# Redesigning a minibinder against the flagellar assembly factor FliW

The target, bacterial FliW: MLVKTKRFGMLEIQEDQILTFPEGLPGFPEQRRFVLLDLQQGSPLKFLQSVDDPDLSFLVAEPLTFFPEYRVLVRPEDLAPIALDAPERGIVVAIVSVPSDFKEATVNLKAPVVINPERSLARQVILEGDYGIRTPLFAAS

The starting design, a 63-residue minibinder: MKEEYTKKEQFEALEPYLQKVPPILASTLKVLLDVVWDQAKDKGITTKSRETVEDVIKFIESN

In silico complex, binder last:
């Protein structure tokens, strides 16, 4: 299917690449269909693009690439809406905020997006650990 | 003299410096730069892309 995007123009997307967020994203409850775009080969950064709103996309990171000790500690109830038995059986990405200065980019490690690739379902979950909403992507010192 | 830089020209200017860093960092910077460039273009700030190139070079040389 063709997906219109502001950043990337028209993209041809396979239907099995479309992720359904059963509850939407916090702040965007009516935005339920997204595609995870890997447009820079080998990059740990990807785009979570709305299928229905060309202007809505999120920059996301593979958090283990930047934070090797990161652990997704959630209750089974947190993953039940996406039919996922454990977070290690899914894909985990975290939303990145990019201000005008790229060196100040931050990642939301407190609330990752967990993806069930077998069911094409995804959910943003709140972790029980002591992770920050605005953790610097690059070390300050 | 160039009065406006395209994304392609910006990445071409950075390529020699990006080849000197680990591939993961290079690919990360390419994505971040793409986002910063788009944000500047949306605001009509053409000189921002030049400043971004200089900032990336400085970041690479400091790390």
């Amino acid at each position: 299917m063709l997906v219109k995007t502001k950043r990337f123009g028209m993209l041809e997307i396979q239907e099995d690449q479309i992720l359904t967020f059963p509850e939407g994203l916090p702040g965007f409850p009516e935005q339920r269909r997204f595609v995870l775009l890997d447009l820079q080969q080998g990059s740990p950064l990807k785009f979570l693009q709305s299928v229905d709103d060309p202007d809505l996309s999120f920059l996301v990171a593979e958090p283990l690439t930047f934070f090797p000790e990161y652990r997704v500690l959630v209750r089974p109830e947190d993953l039940a809406p996406i039919a996922l038995d454990a977070p290690e059986r899914g894909i985990v990405v975290a939303i990145v905020s990019v201000p005008s200065d790229f060196k100040e980019a931050t990642v939301n490690l407190k609330a990752p997006v967990v993806i069930n690739p077998e069911r094409s379902l995804a959910r943003q979950v709140i972790l029980e650990g002591d992770y920050g909403i605005r953790t610097p992507l690059f070390a300050a010192s | 003299m160039k009065e406006e830089y395209t994304k392609k020209e910006q990445f071409e200017a950075l390529e020699p410096y990006l080849q000197k860093v680990p591939p993961i960092l290079a690919s990360t910077l390419k994505v971040l730069l793409d986002v910063v460039w788009d944000q500047a273009k949306d605001k009509g700030i053409t000189t921002k892309s030049r400043e971004t190139v200089e900032d990336v070079i400085k970041f690479i040389e400091s790390n």

The site is a hydrophobic surface with charged edges. FliW contributes Leu45 and Phe47 from a strand, Phe66 from a helix, and Val98, Phe102, Leu137 and Phe138 from loops. The binder lays its second helix across these residues, and its third helix meets the target around Phe102. At one edge, binder Asp34 and Asp38 pair with target Arg7, and binder Asp42 with target Lys6.

Every structure and every effect on binding described here is computed, not measured. Each trial is built on the running best and compared with it.

## Trial 1: V31L, K48E and F59H

With V31L, K48E and F59H introduced, the predicted affinity for the target falls. In the starting design, binder Val31 rests against target Gln40, Leu45 and Phe47, and Phe59 against target Phe102, Lys103 and Phe138. The binder's loop residue Lys48 only grazes target Ser100.

The variant cannot be placed confidently. A longer leucine might crowd its site, and histidine is a more polar partner than phenylalanine for the target's rings, but the three effects cannot be separated.

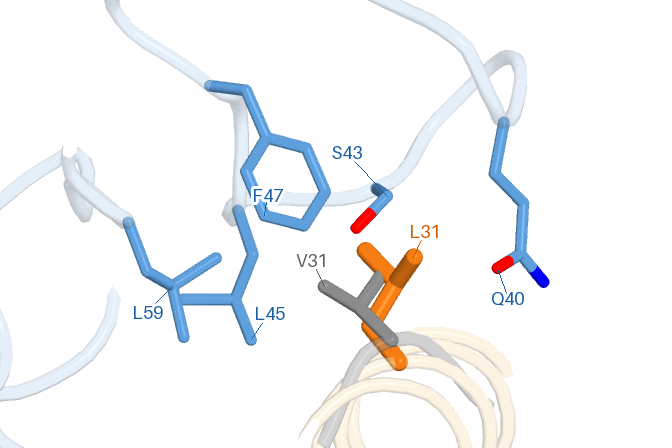
V31L near target Gln40, Leu45 and Phe47, with the old side chain gray, the new one orange and target residues blue. Each close-up shows one of several predicted models, with close polar atoms joined by dashes; a bond that most other predictions lack is treated as absent in the text.

## Trial 2: I24Q

Bearing I24Q, the binder is predicted to bind with about the same strength. Ile24, on the second helix, touches target Pro44; glutamine keeps that contact and also reaches Thr65. The position seems to accept a polar side chain without profiting from it, and the starting design remains the running best.

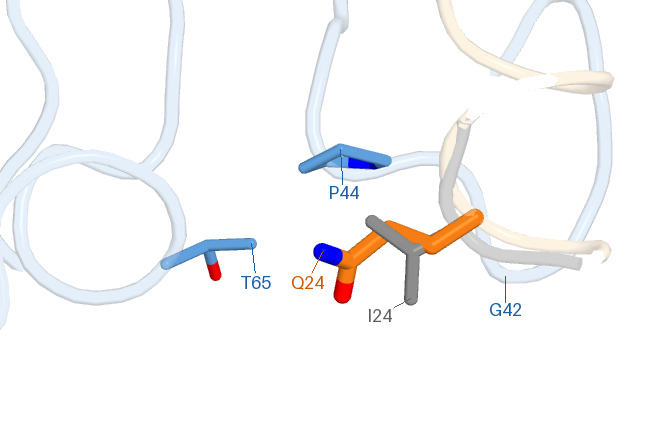
I24Q beside target Gly42, Pro44 and Thr65.

## Trial 3: F59K

The computed outcome of F59K for engagement of the target is a loss. No reliable pose emerges once the binder's ring is gone from target Phe102, Lys103 and Phe138. Lysine is probably a poor substitute here, since it offers no aromatic face and would bring positive charge close to Lys103. Phe59 stays.

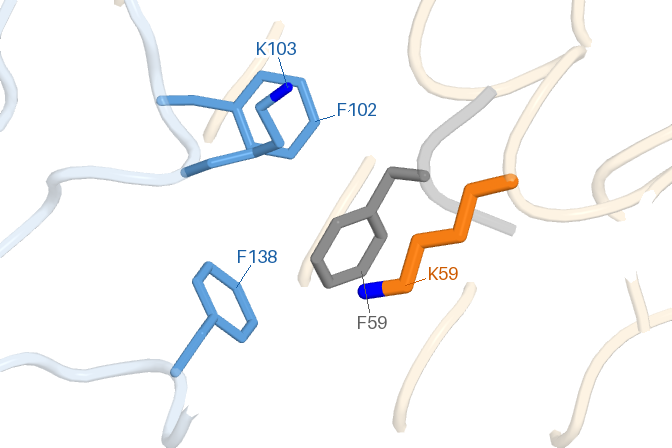
F59K with target Phe102, Lys103 and Phe138.

## Trial 4: K48Q

Incorporating K48Q is expected to boost affinity by a large margin. Binder Lys48 has only a glancing contact with target Ser100, and glutamine has no persistent target contact at all. Removing a positive charge may help this loop or its approach to FliW, but the contacts do not explain the gain. This variant becomes the running best.

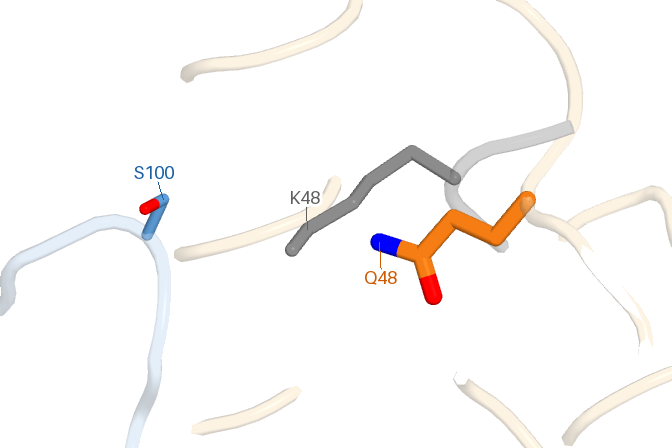
K48Q near target Ser100.

## Trial 5: L29D, L33P and D34S

In silico, combining L29D, L33P and D34S should lower affinity sharply. Binder Leu29 and Leu33 both lean on target Phe102, while Asp34 forms a salt bridge with target Arg7. The variant has no dependable pose.

Each substitution is a plausible cause: aspartate puts charge against a hydrophobic ring, proline interrupts the backbone hydrogen bonds of the main binding helix, and serine gives up an ion pair. None is kept.

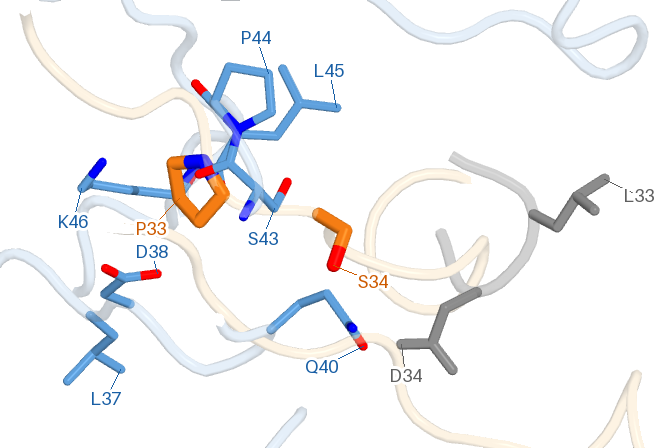
L33P and D34S laid onto the earlier design's pose, with target residues including Gln40, Ser43, Pro44 and Leu45.

## Trial 6: V56A

With V56A introduced, predicted affinity holds roughly steady. Alanine, on the binder's third helix, still touches target Phe102, so valine's extra bulk appears dispensable. Elsewhere, binder Leu29 gains target Phe138, and Val31 exchanges target Phe47 for Leu39. The running best keeps its valine.

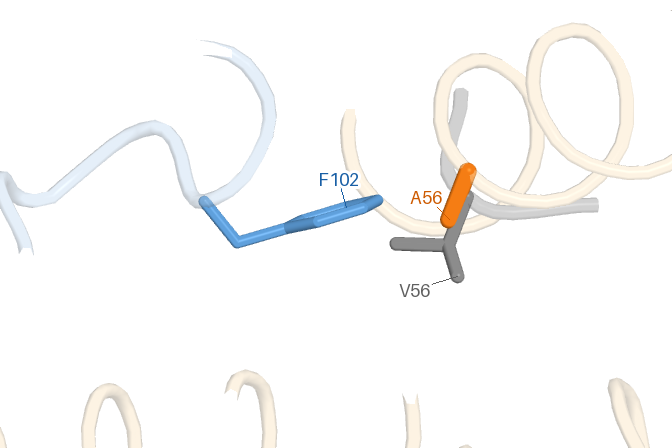
V56A against target Phe102.

## Trial 7: Q10F, K30Y and V56A

Bearing Q10F, K30Y and V56A, the binder is predicted to bind more strongly. Binder Lys30 scarcely reaches target Gln40, whereas tyrosine lies against both Leu39 and Gln40. Position 10, on the first helix, has no lasting target contact as either residue, and Ala56 retains target Phe102. Binder Val31 and Asp34 also pick up target Leu39, and Leu29 picks up Phe138, while Val31 loses Gln40 and Leu32 loses Phe102.

V56A alone made little difference, and a ring covering Leu39 is an appealing explanation, but K30Y is never separated from Q10F. All three substitutions enter the running best.

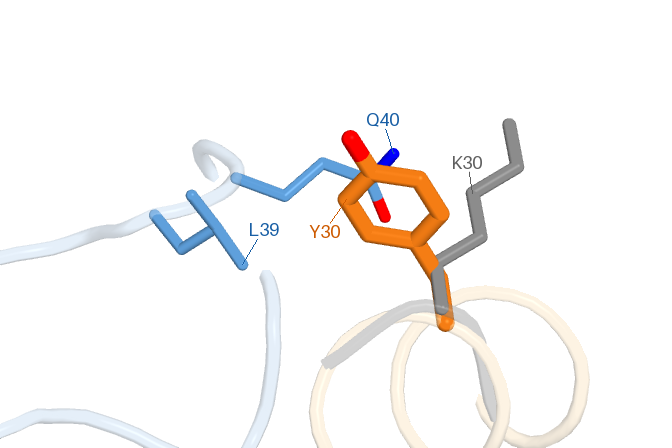
K30Y alongside target Leu39 and Gln40.

## Trial 8: F59E

For engagement of the target, the modelled outcome of F59E is a large loss. Glutamate still touches target Phe102 and Lys103 but no longer reaches Phe138. Binder Ala56 also loses target Phe102, although Leu32 regains it.

The nearby Lys103 does not rescue an acidic side chain. Since lysine also fared poorly, position 59 probably needs a large hydrophobic group more than a charge of either sign. Phe59 is retained.

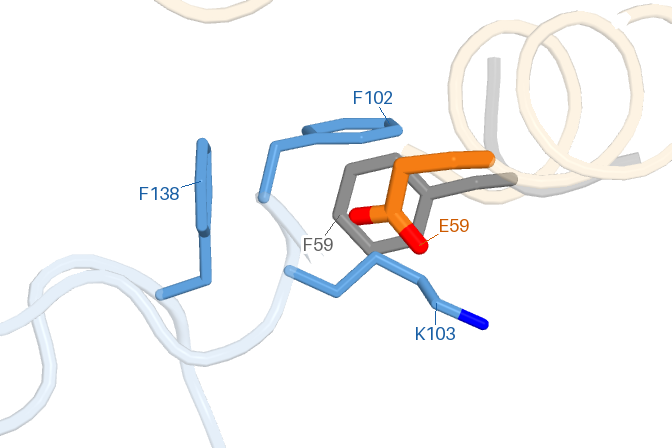
F59E with target Phe102, Lys103 and Phe138.

## Trial 9: V35I

Incorporating V35I is predicted to reduce affinity. Isoleucine touches the same target residues as binder Val35: Phe47, Leu59 and Val98. Its neighbours shift, however, with binder Val31 losing target Phe47 and Leu32 losing Leu137, while Ile24 gains Thr65. The extra carbon may nudge the helix off a surface that valine already fits, and the substitution is dropped.

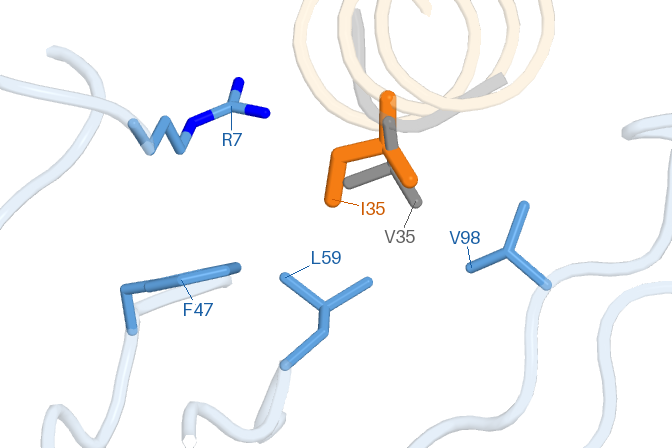
V35I among target Arg7, Phe47, Leu59 and Val98.

## Trial 10: V31N

In silico, V31N should lower affinity substantially. Binder Val31 sits among target Leu39, Leu45 and Phe47. Asparagine keeps Leu45 and makes a hydrogen bond to target Ser43, but gives up Leu39 and Phe47. The new bond apparently cannot pay for placing an amide in this greasy patch, so valine stays.

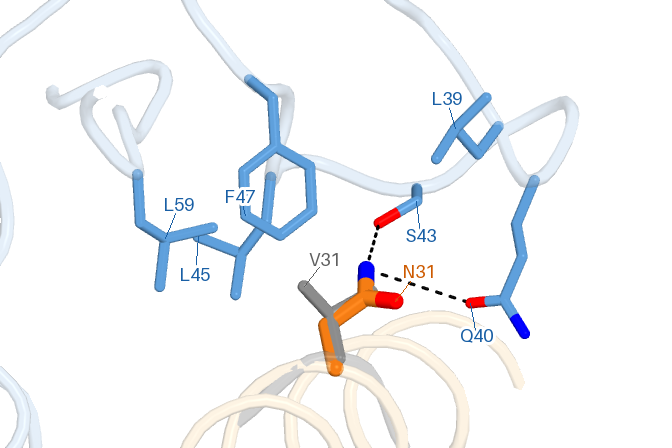
V31N with target Leu39, Ser43, Leu45 and Phe47.

## Trial 11: T47E, Q48R and S62A

With T47E, Q48R and S62A introduced, predicted affinity drops steeply. None of these binder positions, two in a loop and one on the third helix, holds a target contact before or after. Binder Thr28 gains target Phe138, which hardly accounts for a loss.

Arginine restores the positive charge removed by K48Q, so the result fits a preference against that charge at position 48, though the accompanying substitutions leave this unproven. The running best is unchanged.

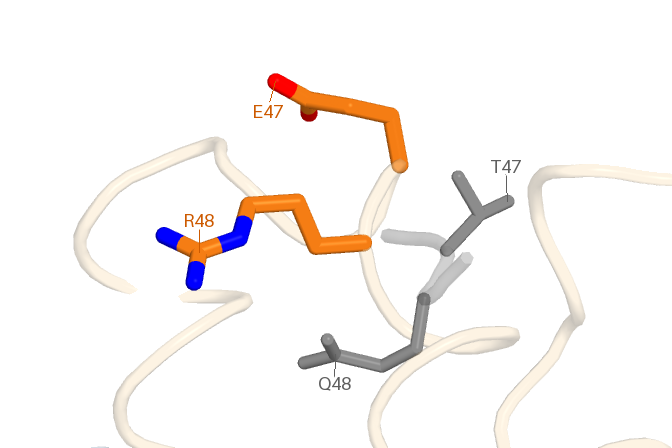
T47E and Q48R, with no target residue close enough to be drawn.

## Trial 12: L32F

Bearing L32F, the binder is expected to bind less strongly. Binder Leu32 nestles among target Leu45, Ala105, Leu137 and Phe138. Phenylalanine keeps these and extends to Leu59, Val96 and Val98. Binder Val31 also gains target Leu59, while Ala56 loses Phe102.

Touching more of the target need not mean fitting it better: the rigid ring may overfill the pocket and unsettle the neighbouring helix. Leu32 is kept.

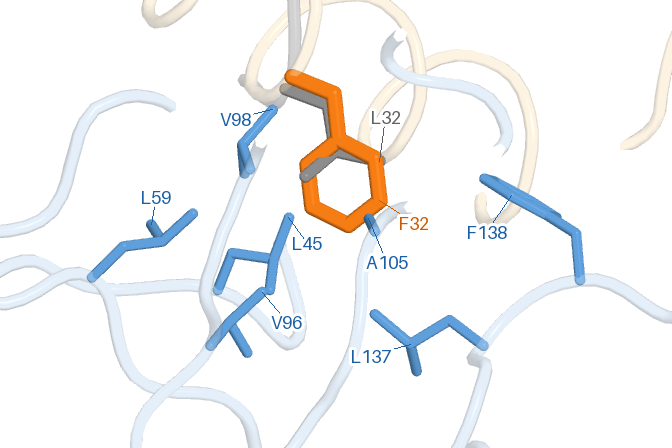
L32F surrounded by target Leu45, Leu59, Val96, Val98, Ala105, Leu137 and Phe138.

## Trial 13: N63Q

The computed outcome of N63Q for engagement of the target is an improvement. The substitution lengthens the binder's C-terminal side chain by a methylene while keeping its amide. Neither residue engages FliW consistently, so the contacts offer no explanation. Gln63 joins the running best.

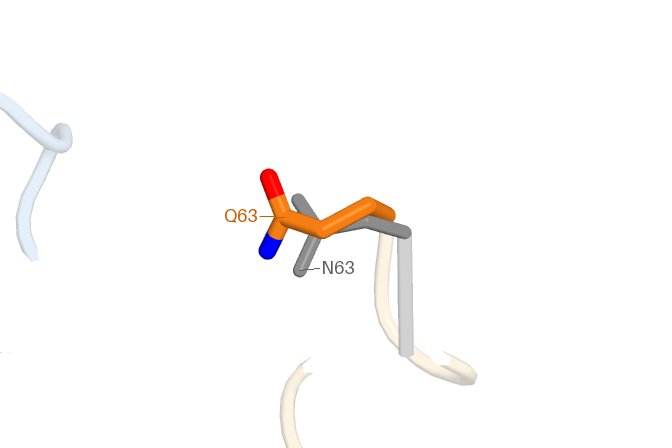
N63Q, with no target residue near enough to show.

## Trial 14: Q19K

Incorporating Q19K should leave modelled affinity essentially unaltered. Position 19 lies on the binder's first helix, and neither glutamine nor lysine keeps hold of the target. Added positive charge seems tolerated here, but the substitution is not carried forward.

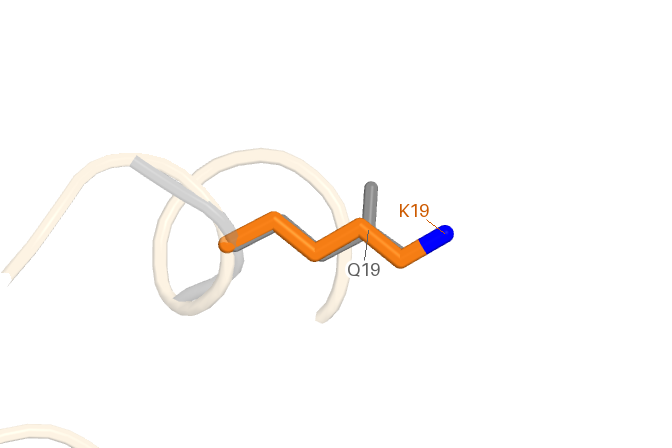
Q19K, with no target residue within drawing range.

## Trial 15: Y30W, V35K and A56N

In silico, Y30W, V35K and A56N together should weaken binding greatly. In the running best, binder Tyr30 covers target Leu39, Val35 meets Phe47 and Val98, and Ala56 touches Phe102. The variant's placement is too uncertain to assign new contacts.

A lysine forced into the hydrophobic site of Val35 is a likely problem, though the larger tryptophan or the polar asparagine could also contribute. All three are discarded.

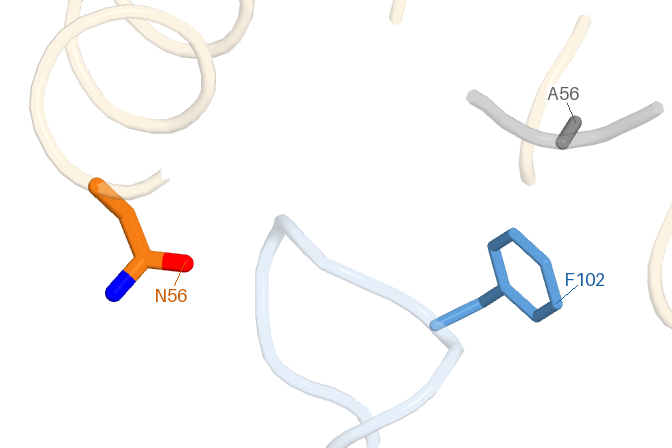
A56N laid onto the earlier design's pose, beside target Phe102.

## Trial 16: T6N

With T6N introduced, predicted affinity stays about level. One small polar residue replaces another in a loop near the binder's N-terminus, and neither makes a sustained target contact. The running best keeps Thr6.

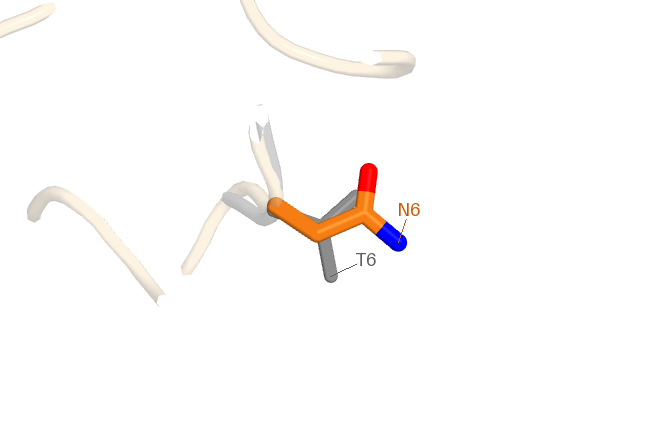
T6N, with no target residue close enough to appear.

## Trial 17: I45L

Bearing I45L, the binder is predicted to bind more weakly. This binder loop position has no regular contact with FliW as either isoleucine or leucine. Moving the side-chain branch might alter how the loop settles against the rest of the binder, but the interface does not reveal the cause. Ile45 stays.

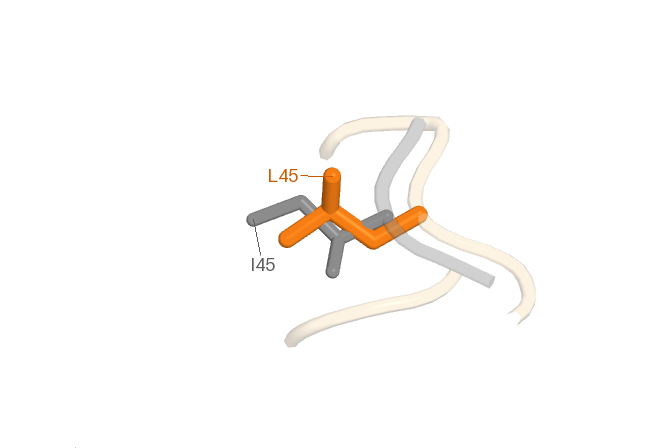
I45L, with no target residue near enough to be drawn.

## Trial 18: S62A

For engagement of the target, the modelled outcome of S62A is little or no change. Neither serine nor alanine, at the end of the binder's third helix, maintains a target contact. This suggests that the loss in trial 11 came from T47E, Q48R or both. S62A is not adopted.

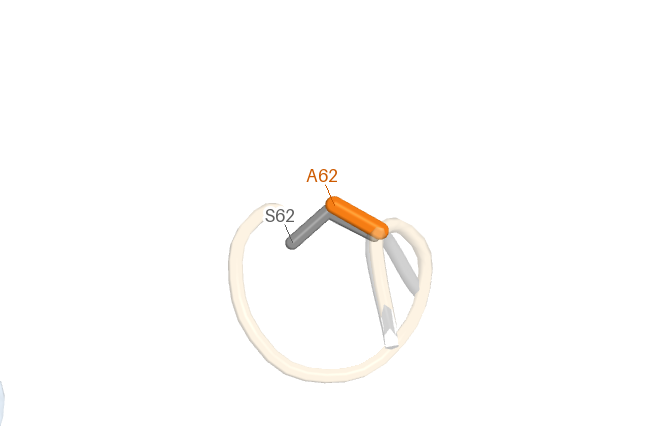
S62A, with no target residue close enough to show.

## The final design

The best design overall comes from trial 13 and carries Q10F, K30Y, K48Q, V56A and N63Q. Its interface is modelled with confidence, and its predicted binding is far stronger than that of the starting design.

The final sequence: MKEEYTKKEFFEALEPYLQKVPPILASTLYVLLDVVWDQAKDKGITTQSRETVEDAIKFIESQ

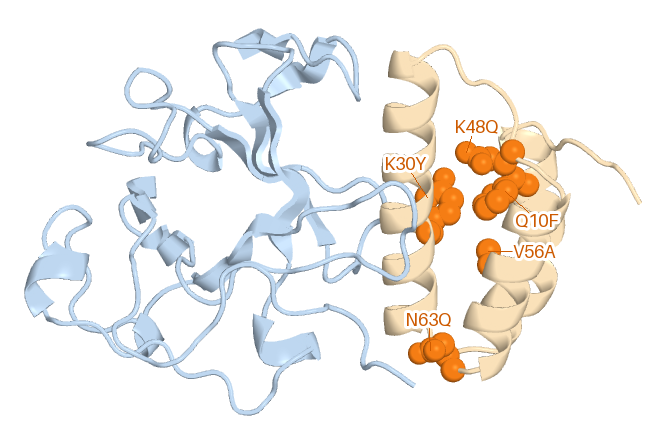
The whole final complex, with the target pale blue, the binder pale orange and the side chains that differ from the start as orange spheres.

## What FliW wants from a binder

The predictions favor an unbroken helix presenting closely fitted aliphatic side chains. Binder Val31 serves target Leu39, Leu45 and Phe47; Leu32 serves Leu45, Ala105, Leu137 and Phe138; and Val35 serves Phe47 and Val98. Extra bulk at 32 or 35 is disfavored, as is an amide at 31.

Target Phe102 gathers a second hydrophobic cluster from binder Leu29, Leu33, Val36, Ala56 and Phe59. Position 56 accepts valine or alanine, but 59 does best with its aromatic ring, and either charge there is one to avoid.

Around the edges, the favored design retains binder Asp34 and Asp38 against target Arg7, Asp42 against Lys6, Asp55 against Lys103, and a hydrogen bond from Gln39 to the backbone of target Val98. It also sets Tyr30 over target Leu39. These features are not tested individually.

Finally, the predictions favor binder Gln48 over lysine, Gln63 over asparagine and Ile45 over leucine, although none holds a steady contact with FliW. These preferences are worth keeping, with the caution that the modelled interface does not explain them.